Side-chain swaps in a minibinder for phosphoglycolate phosphatase

The target is a phosphoglycolate phosphatase from Bacillota: MKYSHILFDLDGTLIDSKETICRSFEYALNKMQVPNSKITDVNALIGPPMLTTLQEVFGFTLDEAQKGYQYYLEEYVDNGQMFHAKLYDGVQETVHKLSQLGCFLAVATTKNEINARKIVKKQDLDIETQHVYGTYNDGTRSDKKRIITDLLDDYNITNRSEVLMVGDRHFDIIGAHEVGIDSVGVLYGCGSAKELQDAGPTYLISSINELLTII

The starting design is a 90-residue minibinder: MSKEEIVEKLIELVIDFLRKAGIEPSEEFKEVLDKIGKKVIEGKLPPIRLFHEGLTYAADKLEGEKAEQAASLIDGKSREEFLKVAKLLS

Folding the sequences together gives this model.
Amino acid sequence: MKYSHILFDLDGTLIDSKETICRSFEYALNKMQVPNSKITDVNALIGPPMLTTLQEVFGFTLDEAQKGYQYYLEEYVDNGQMFHAKLYDGVQETVHKLSQLGCFLAVATTKNEINARKIVKKQDLDIETQHVYGTYNDGTRSDKKRIITDLLDDYNITNRSEVLMVGDRHFDIIGAHEVGIDSVGVLYGCGSAKELQDAGPTYLISSINELLTII
Amino acid sequence: MSKEEIVEKLIELVIDFLRKAGIEPSEEFKEVLDKIGKKVIEGKLPPIRLFHEGLTYAADKLEGEKAEQAASLIDGKSREEFLKVAKLLS
């Protein structure tokens, strides 16, 4: 087995977040009196920082974006929308099999760490809650490179050739390579085939179960 | 300082961080921290596990808008403070 440590992105890799994130944006836009017809590409809403998305995609000023973000969190967090996302096909079974093989399984996500832990716990995946790493609100850990680095350091994982980062966007691939670990791009998530190919992943797969042949 | 004294300080830091977030940890949870602390002393678990138990406990106790407030209180400064003490174990 070449890879003993498998790190997963969350949104677009383990859970299909399109509907839940879209509904949370719809809620926020309604509160801001902006038509939902402004949502033209759901995939573009998933991954980038929320304040950036609200300003660049919806044309909000920073003050408006901050207000819209609070409305977004009201639906996504307070009303529990974040718990309605479903696992992608084969994720539960594949994660279970990797666990049975003795892999160290973890999550490295740009989602807020507390919320990511709640989501992973609710999904009942064979991933220890303490192995879920995300972002901090003070901005000290906000990019994939730093999230992966802190995870590896905390668990004294020094043989980076045995670590694999699995994600659906270019920043998953780039962040993994900046840390010196191999990467898997998954084609079933939010990133296009071109986005992933341009980032140069170590492996490119169409279904999560293909990990069982790569490890 | 002994390993026991260092681990006691790490546990105190976790409890203090929870109290700053408005959470009074239960006696049952303090017993969980003590059990994990013993495993850290024995080299069976990394010290960061104490910090993450506190984070998990906070996440379980806070809901809705309060969960967002807890997210703002669990920050990199808290992690840095914890790690400074944890480095004394190495």
């Amino acid at each position: 087995m070449k890879y003993s440590h498998i790190l997963f992105d969350l949104d677009g890799t383990l859970i299909d977040s399109k509907e839940t994130i879209c509904r949370s944006f719809e809620y926020a836009l309604n509160k801001m009196q902006v038509p939902n017809s402004k949502i033209t590409d759901v995939n573009a809403l998933i991954g980038p920082p929320m304040l950036t998305t609200l300003q660049e995609v919806f044309g909000f000023t920073l003050d408006e974006a901050q207000k819209g973000y609070q409305y977004y969190l009201e639906e996504y967090v307070d009303n529990g929308q974040m718990f309605h996302a479903k696992l992608y096909d084969g994720v539960q079974e594949t994660v279970h099999k990797l666990s049975q093989l003795g892999c160290f399984l973890a999550v490295a996500t740009t989602k807020n760490e507390i919320n990511a832990r709640k989501i992973v716990k609710k999904q009942d995946l064979d991933i220890e809650t303490q192995h879920v790493y995300g972002t901090y609100n003070d901005g000290t850990r906000s990019d994939k490179k730093r999230i992966i680095t802190d995870l590896l350091d905390d668990y004294n994982i020094t043989n980076r050739s045995e670590v694999l980062m699995v994600g659906d966007r270019h920043f998953d691939i780039i962040g993994a390579h900046e840390v010196g670990i191999d990467s898997v791009g998954v084609l079933y998530g939010c990133g296009s085939a071109k986005e992933l190919q341009d980032a140069g992943p170590t492996y490119l797969i169409s279904s999560i179960n293909e990990l069982l042949t790569i490890i | 300082m002994s390993k026991e004294e260092i681990v006691e300080k790490l546990i105190e830091l976790v409890i203090d961080f929870l109290r700053k977030a408005g959470i009074e940890p239960s006696e049952e949870f303090k017993e969980v921290l003590d059990k994990i602390g013993k495993k850290v002393i024995e080299g069976k678990l990394p010290p960061i596990r104490l910090f993450h138990e506190g984070l998990t406990y906070a996440a379980d106790k806070l809901e809705g808008e309060k969960a967002e407030q807890a997210a703002s209180l669990i920050d990199g400064k808290s992690r840095e403070e914890f790690l400074k003490v944890a480095k004394l174990l190495s």

The site spans target helices carrying Leu73 to Asp78, Glu113 to Lys121 and Asp150 to Tyr155, along with loop residues from Gln130 to Arg141. The binder faces it mainly with its third and fourth helices. Every structure and outcome here is computed, and none is measured in a laboratory. Each variant is made from the baseline, the best binder design so far, and compared with it.

1. Binder Gly76, in helix 4, makes a backbone hydrogen bond to target Asp138. What verdict describes the predicted effect of G76A on binding? Decline. The variant cannot be placed reliably on the target, so there are no new contacts to inspect. Perhaps there is too little room for a methyl group, or the backbone needs glycine's flexibility.

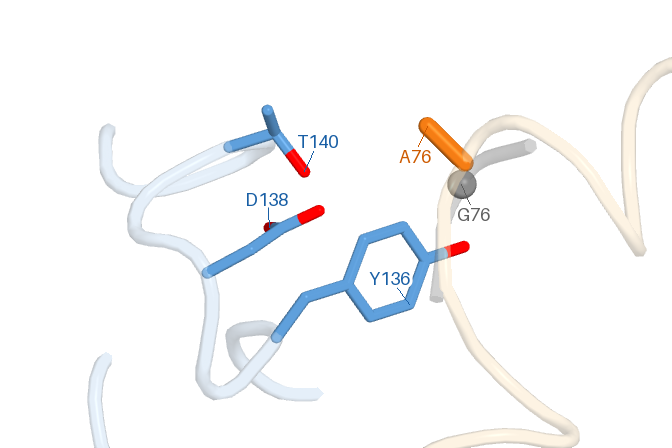
G76A near target Tyr136, Asp138 and Thr140, with the old side chain in gray, the new one in orange and target residues in blue. In every panel, a dashed line is a polar contact in that particular model; the text follows the consensus of the predictions, so the two can differ.

2. Binder Pro46 sits in a loop and rests against target Tyr155. Is the P46Y variant expected to keep, gain or lose binding? It is likely to lose binding. No dependable arrangement of the complex emerges. Proline's compact ring may hold the loop in shape before helix 3, a job for which a bulky tyrosine is poorly suited.

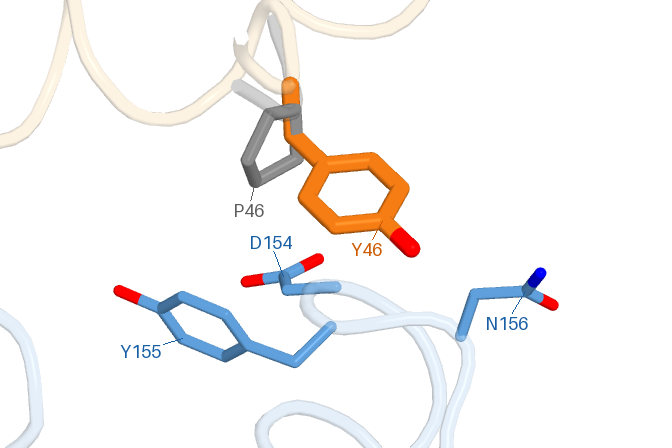
P46Y beside target Asp154, Tyr155 and Asn156.

3. Binder Glu68, in helix 4, lies against target Leu73. Should E68D be considered a gain-of-binding variant? No, the predicted effect is neutral, and the baseline stays. The shorter aspartate only grazes target Leu73, Val77, Asn115 and Asn137, which suggests that glutamate's extra reach contributes little here.

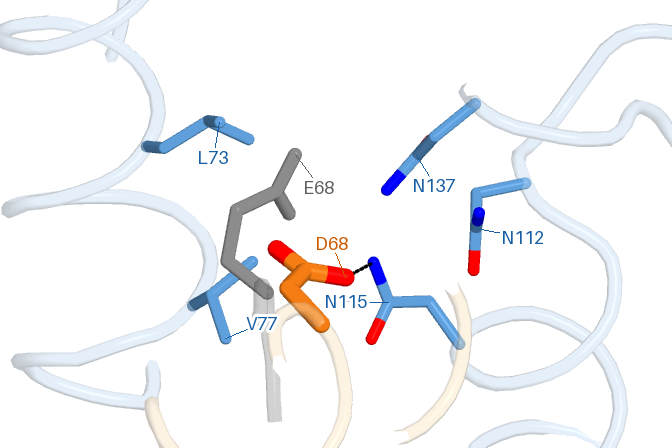
E68D with target Leu73, Val77, Asn115 and Asn137.

4. Binder Ile74, also in helix 4, makes a nonpolar contact with target Ile114. Does I74F favour or disfavour binding? In the prediction it does neither, so isoleucine remains. The phenylalanine gives up that contact and merely brushes target Tyr136, so this position probably bears little of the load.

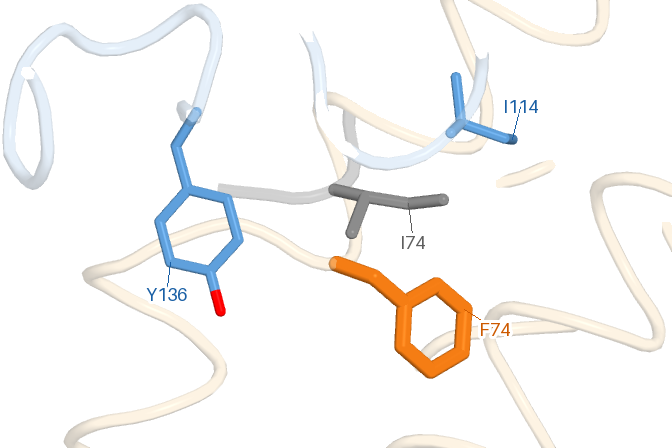
I74F with target Ile114 and Tyr136.

5. Binder Arg49, in helix 3, leans on target Gln130. What does the charge reversal R49E do to predicted binding? Improvement, and a large one. The glutamate still meets Gln130 and now also touches and hydrogen-bonds to target Tyr155, while binder His52 gains a hydrogen bond to the backbone of target Gln130. A carboxylate is a good acceptor for a tyrosine hydroxyl, and the shorter side chain may help the helix settle. This variant becomes the baseline.

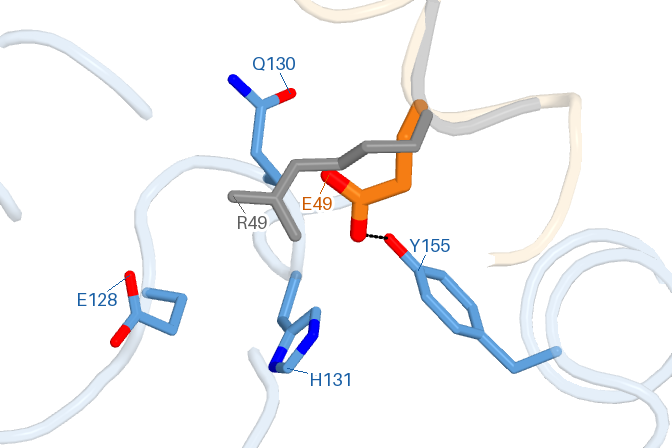
R49E among target Glu128, Gln130, His131 and Tyr155.

6. One turn along, binder His52 contacts target Arg117, Gln130 and Tyr133, hydrogen-bonding to Tyr133 and the Gln130 backbone. Would you expect H52N to keep, gain or lose binding? It is predicted to gain. Asparagine preserves those hydrogen bonds, adds one to target Tyr155 and bonds through its backbone to target Arg117. The backbone of binder Glu68 also picks up a bond to target Asn137. A small amide seems to fit this polar cluster better than a ring does, and H52N joins the baseline.

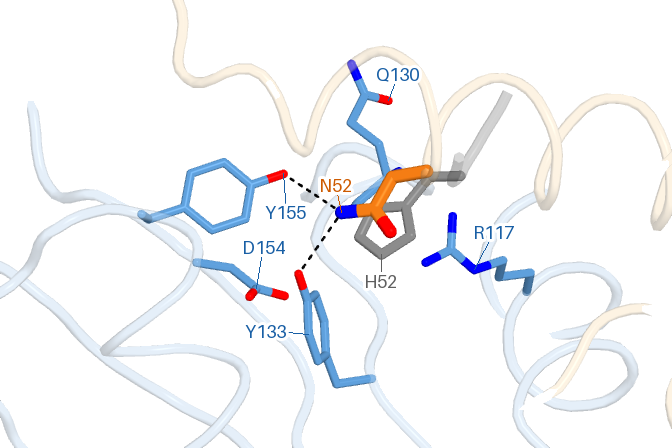
H52N with target Arg117, Gln130, Tyr133 and Tyr155.

7. Binder Glu63, in a loop, has only a glancing contact with target Lys118. Does E63Q count as a gain of binding? No, modelled binding is about the same, and the swap is left behind. Glutamine is just as marginal a neighbour to the lysine, so the negative charge was probably doing little.

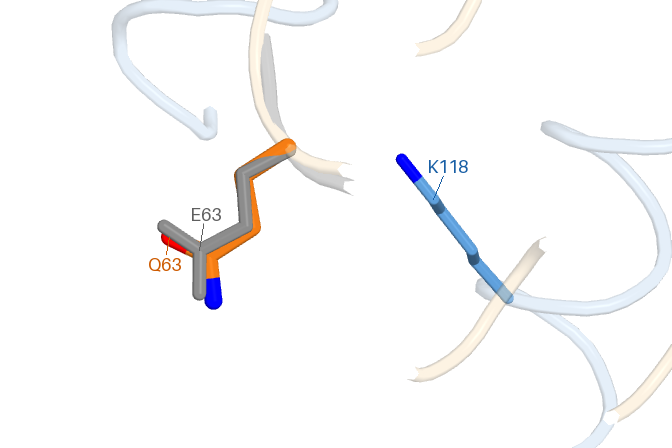
E63Q near target Lys118.

8. Binder Ile48, in helix 3, nestles against target Asp154 and Tyr155. Does I48K favour or disfavour binding? It strongly disfavours predicted binding, and isoleucine stays. The variant finds no reliable position on the target. Although lysine could in principle pair with the aspartate, the branched nonpolar shape of isoleucine appears to matter more.

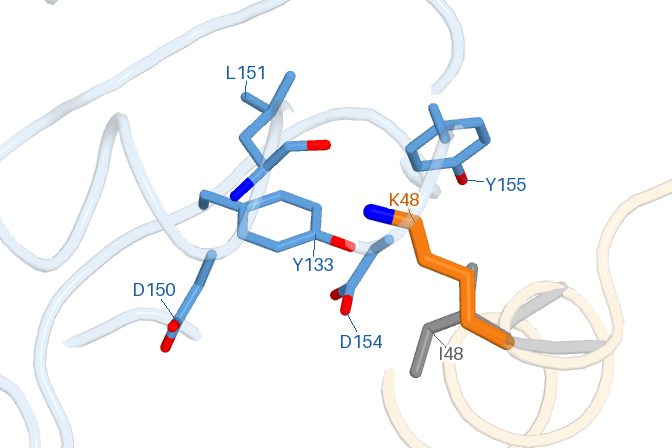
I48K laid onto the earlier design's pose, with target Tyr133, Asp150, Leu151, Asp154 and Tyr155.

9. Binder Arg79, in helix 4, lies against target Tyr136 and Asp150 and forms salt bridges with Asp150 and Asp154, close to the like charge of target Arg141. Which word sums up the predicted effect of R79K on binding? Decline, so the baseline holds. Lysine retains the Tyr136 contact and the Asp154 bridge, and is still near Arg141, but it loses Asp150. Arginine's broad guanidinium group can probably span the acids in a way that lysine's amine cannot.

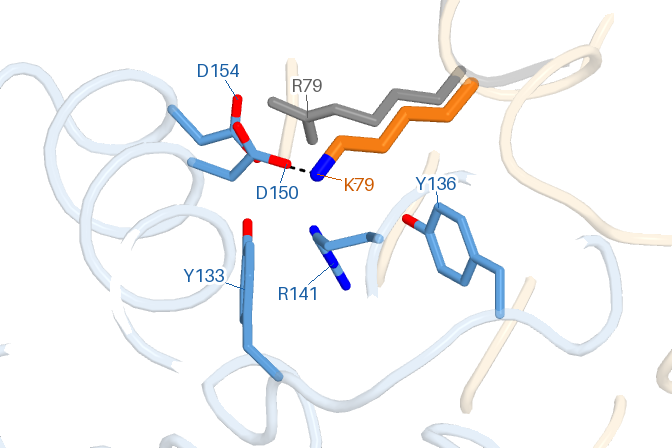
R79K with target Tyr136, Arg141, Asp150 and Asp154.

10. Binder Asn52 hydrogen-bonds with target Arg117, Gln130, Tyr133 and Tyr155. Is N52Y likely to keep, gain or lose binding? It is expected to lose a great deal, and asparagine is retained. The modelled complex is too uncertain to read. With asparagine ahead of histidine and far ahead of tyrosine, the likely explanation is that a large ring crowds this polar cluster.

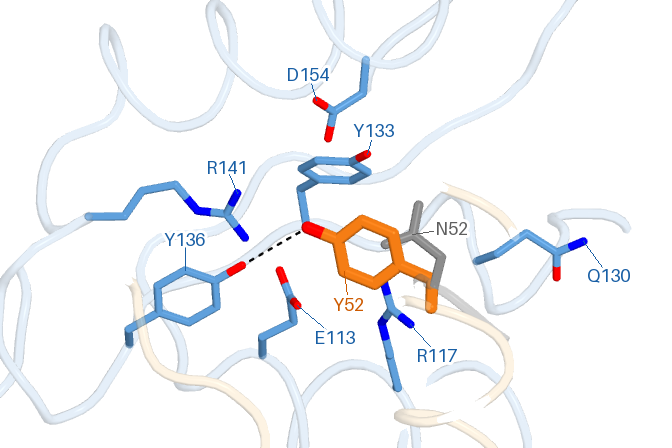
N52Y with target Arg117, Gln130, Tyr133 and Asp154.

11. Return to binder Ile48, seated against target Asp154 and Tyr155. Should I48R be considered a gain-of-binding variant? No, predicted binding falls sharply, and the baseline is unchanged. The binder shifts, and the arginine meets target Tyr133 and forms salt bridges with target Glu113 and Asp154, while approaching the positive target residues Arg117 and Arg141. Binder Glu49 gains a bridge to Arg117 but lets go of Tyr155, and binder Asn52 loses its backbone bond to Arg117. As with lysine, a long cation seems unable to replace isoleucine's fit, even when it brings new salt bridges.

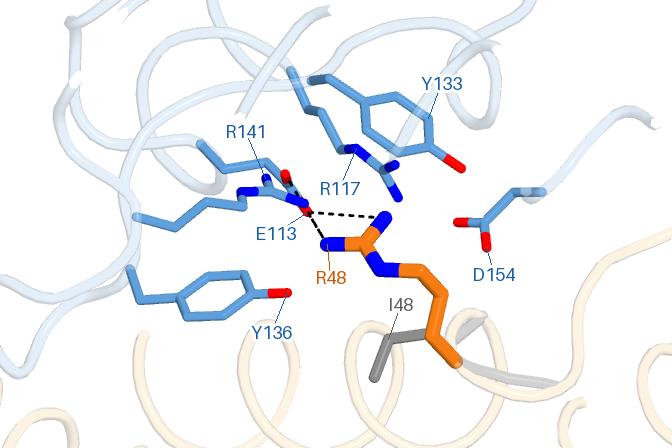
I48R, with the old binder laid onto the new pose, near target Glu113, Arg117, Tyr133, Arg141 and Asp154.

12. Binder Arg79 still links target Asp150 and Asp154 beside target Tyr136. Does R79F favour or disfavour binding? It is predicted to disfavour it heavily, so arginine stays. No trustworthy placement is found. Phenylalanine cannot form salt bridges, and its larger loss compared with lysine fits the idea that pairing with these acids anchors helix 4.

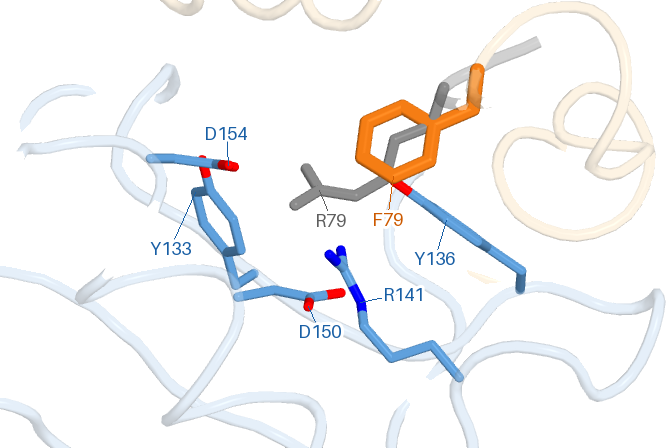
R79F laid onto the earlier design's pose, with target Tyr136, Arg141, Asp150 and Asp154.

13. In the current baseline, binder Glu68 hydrogen-bonds to target Asn115 and, through its backbone, to target Asn137. What is the forecast for binding with E68I? Improvement. Isoleucine trades those bonds for contact with target Ile114. Binder Ala59 gains a backbone hydrogen bond to target Lys118, and binder Glu65 comes against target Leu73. Since shortening the acid made little difference earlier, nonpolar character is the likely benefit. E68I is carried forward.

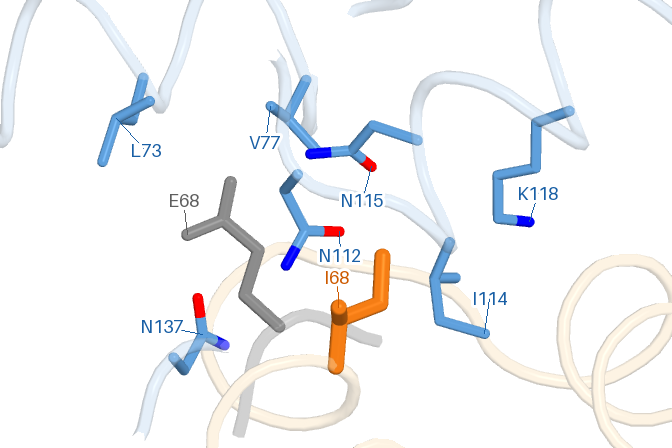
E68I among target Ile114, Asn115, Lys118 and Asn137.

14. Binder Asp75, in helix 4, touches target Asp138, putting like charges together. Do you expect D75R to keep, gain or lose binding? It is predicted to keep it, and the baseline stands. Arginine forms a salt bridge with target Glu113 and contacts and hydrogen-bonds to target Tyr136, but it sits near target Arg117 and Arg141. Elsewhere, binder Ile68 and Gln69 gain contacts, while binder Asn52 eases off target Tyr133 and binder Gly76 loses its bond to Asp138. One repulsion replaces another, and the gains and losses plausibly cancel.

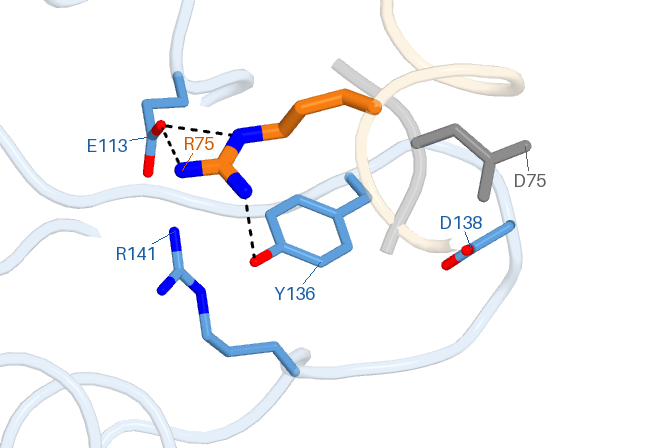
D75R with target Glu113, Tyr136, Asp138 and Arg141.

15. Binder Glu65, in helix 4, touches target Leu73 and Val77 and hydrogen-bonds to target Asn115 and, by its backbone, to target Asp78. Binder Asp75 remains beside target Asp138. Do E65H and D75Q together make a gain-of-binding variant? Yes, it gains predicted binding, and both swaps enter the baseline. His65 gives up Asn115 but keeps the other contacts, lies against target Glu74 and Asp78, and hydrogen-bonds to target Gln70 and Asp78. Gln75 bonds to target Glu113 and rests on target Tyr136. Binder Ile68 and Gln69 gain contacts, though the bond from binder Gly76 to Asp138 is again lost. Removing acids from acidic surroundings probably helps, but neither swap can be credited alone.

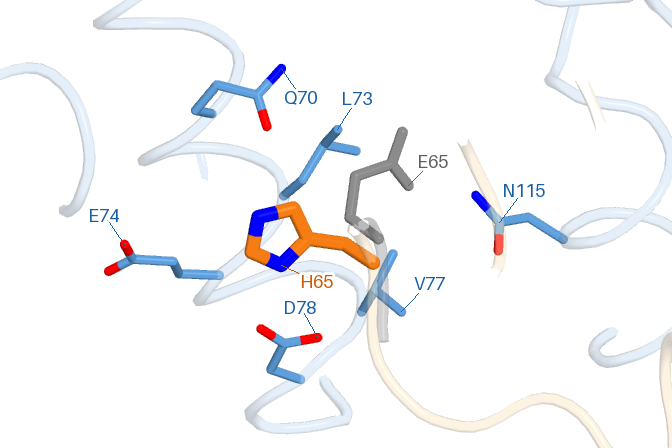
E65H with target Gln70, Leu73, Glu74, Val77, Asp78 and Asn115.

16. Binder His65 now lies along the target helix from Gln70 to Asp78, hydrogen-bonding to both. Does H65R favour or disfavour binding? As modelled, it does neither, and histidine stays. Arginine covers the same target residues and forms a salt bridge with Asp78, but binder Gln69 loses contacts with target Gln70, Leu73 and Asn137. The cost to this neighbour may offset the new charge pair.

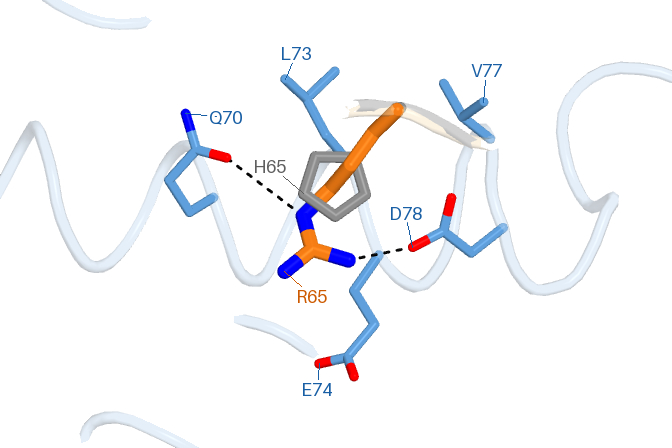
H65R with target Gln70, Leu73, Glu74, Val77 and Asp78.

The best design in the series is variant 15, which carries R49E, H52N, E65H, E68I and D75Q. It ranks far above the start, and its interface is predicted with confidence. Its sequence is: MSKEEIVEKLIELVIDFLRKAGIEPSEEFKEVLDKIGKKVIEGKLPPIELFNEGLTYAADKLEGHKAIQAASLIQGKSREEFLKVAKLLS

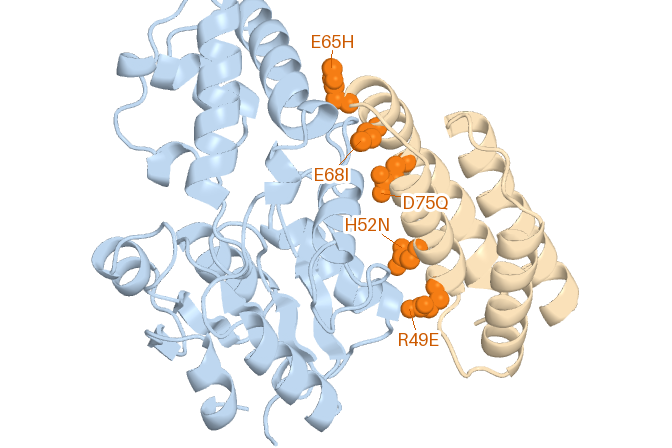
The whole final complex, with the target in pale blue, the binder in pale orange and the side chains that differ from the start as orange spheres.

So what does this target want from a binder? On helix 3, the predictions favour a branched nonpolar Ile48 against target Asp154 and Tyr155, an acceptor such as Glu49 for Tyr155, and a small polar Asn52 among target Arg117, Gln130 and Tyr133. On helix 4, they favour Arg79 spanning target Asp150 and Asp154, and a nonpolar Ile68 against target Ile114. They also prefer histidine and glutamine, taken together, to acids at binder positions 65 and 75, with arginine serving about equally well at 65.

The predictions argue against replacing binder Pro46 with tyrosine or Gly76 with alanine, against long cations at 48, and against large aromatic rings at 52 or 79. Binder positions 63 and 74 tolerate the swaps tried. Throughout, they favour side chains that fit without disturbing their neighbours, and an added salt bridge is no guarantee of better predicted binding.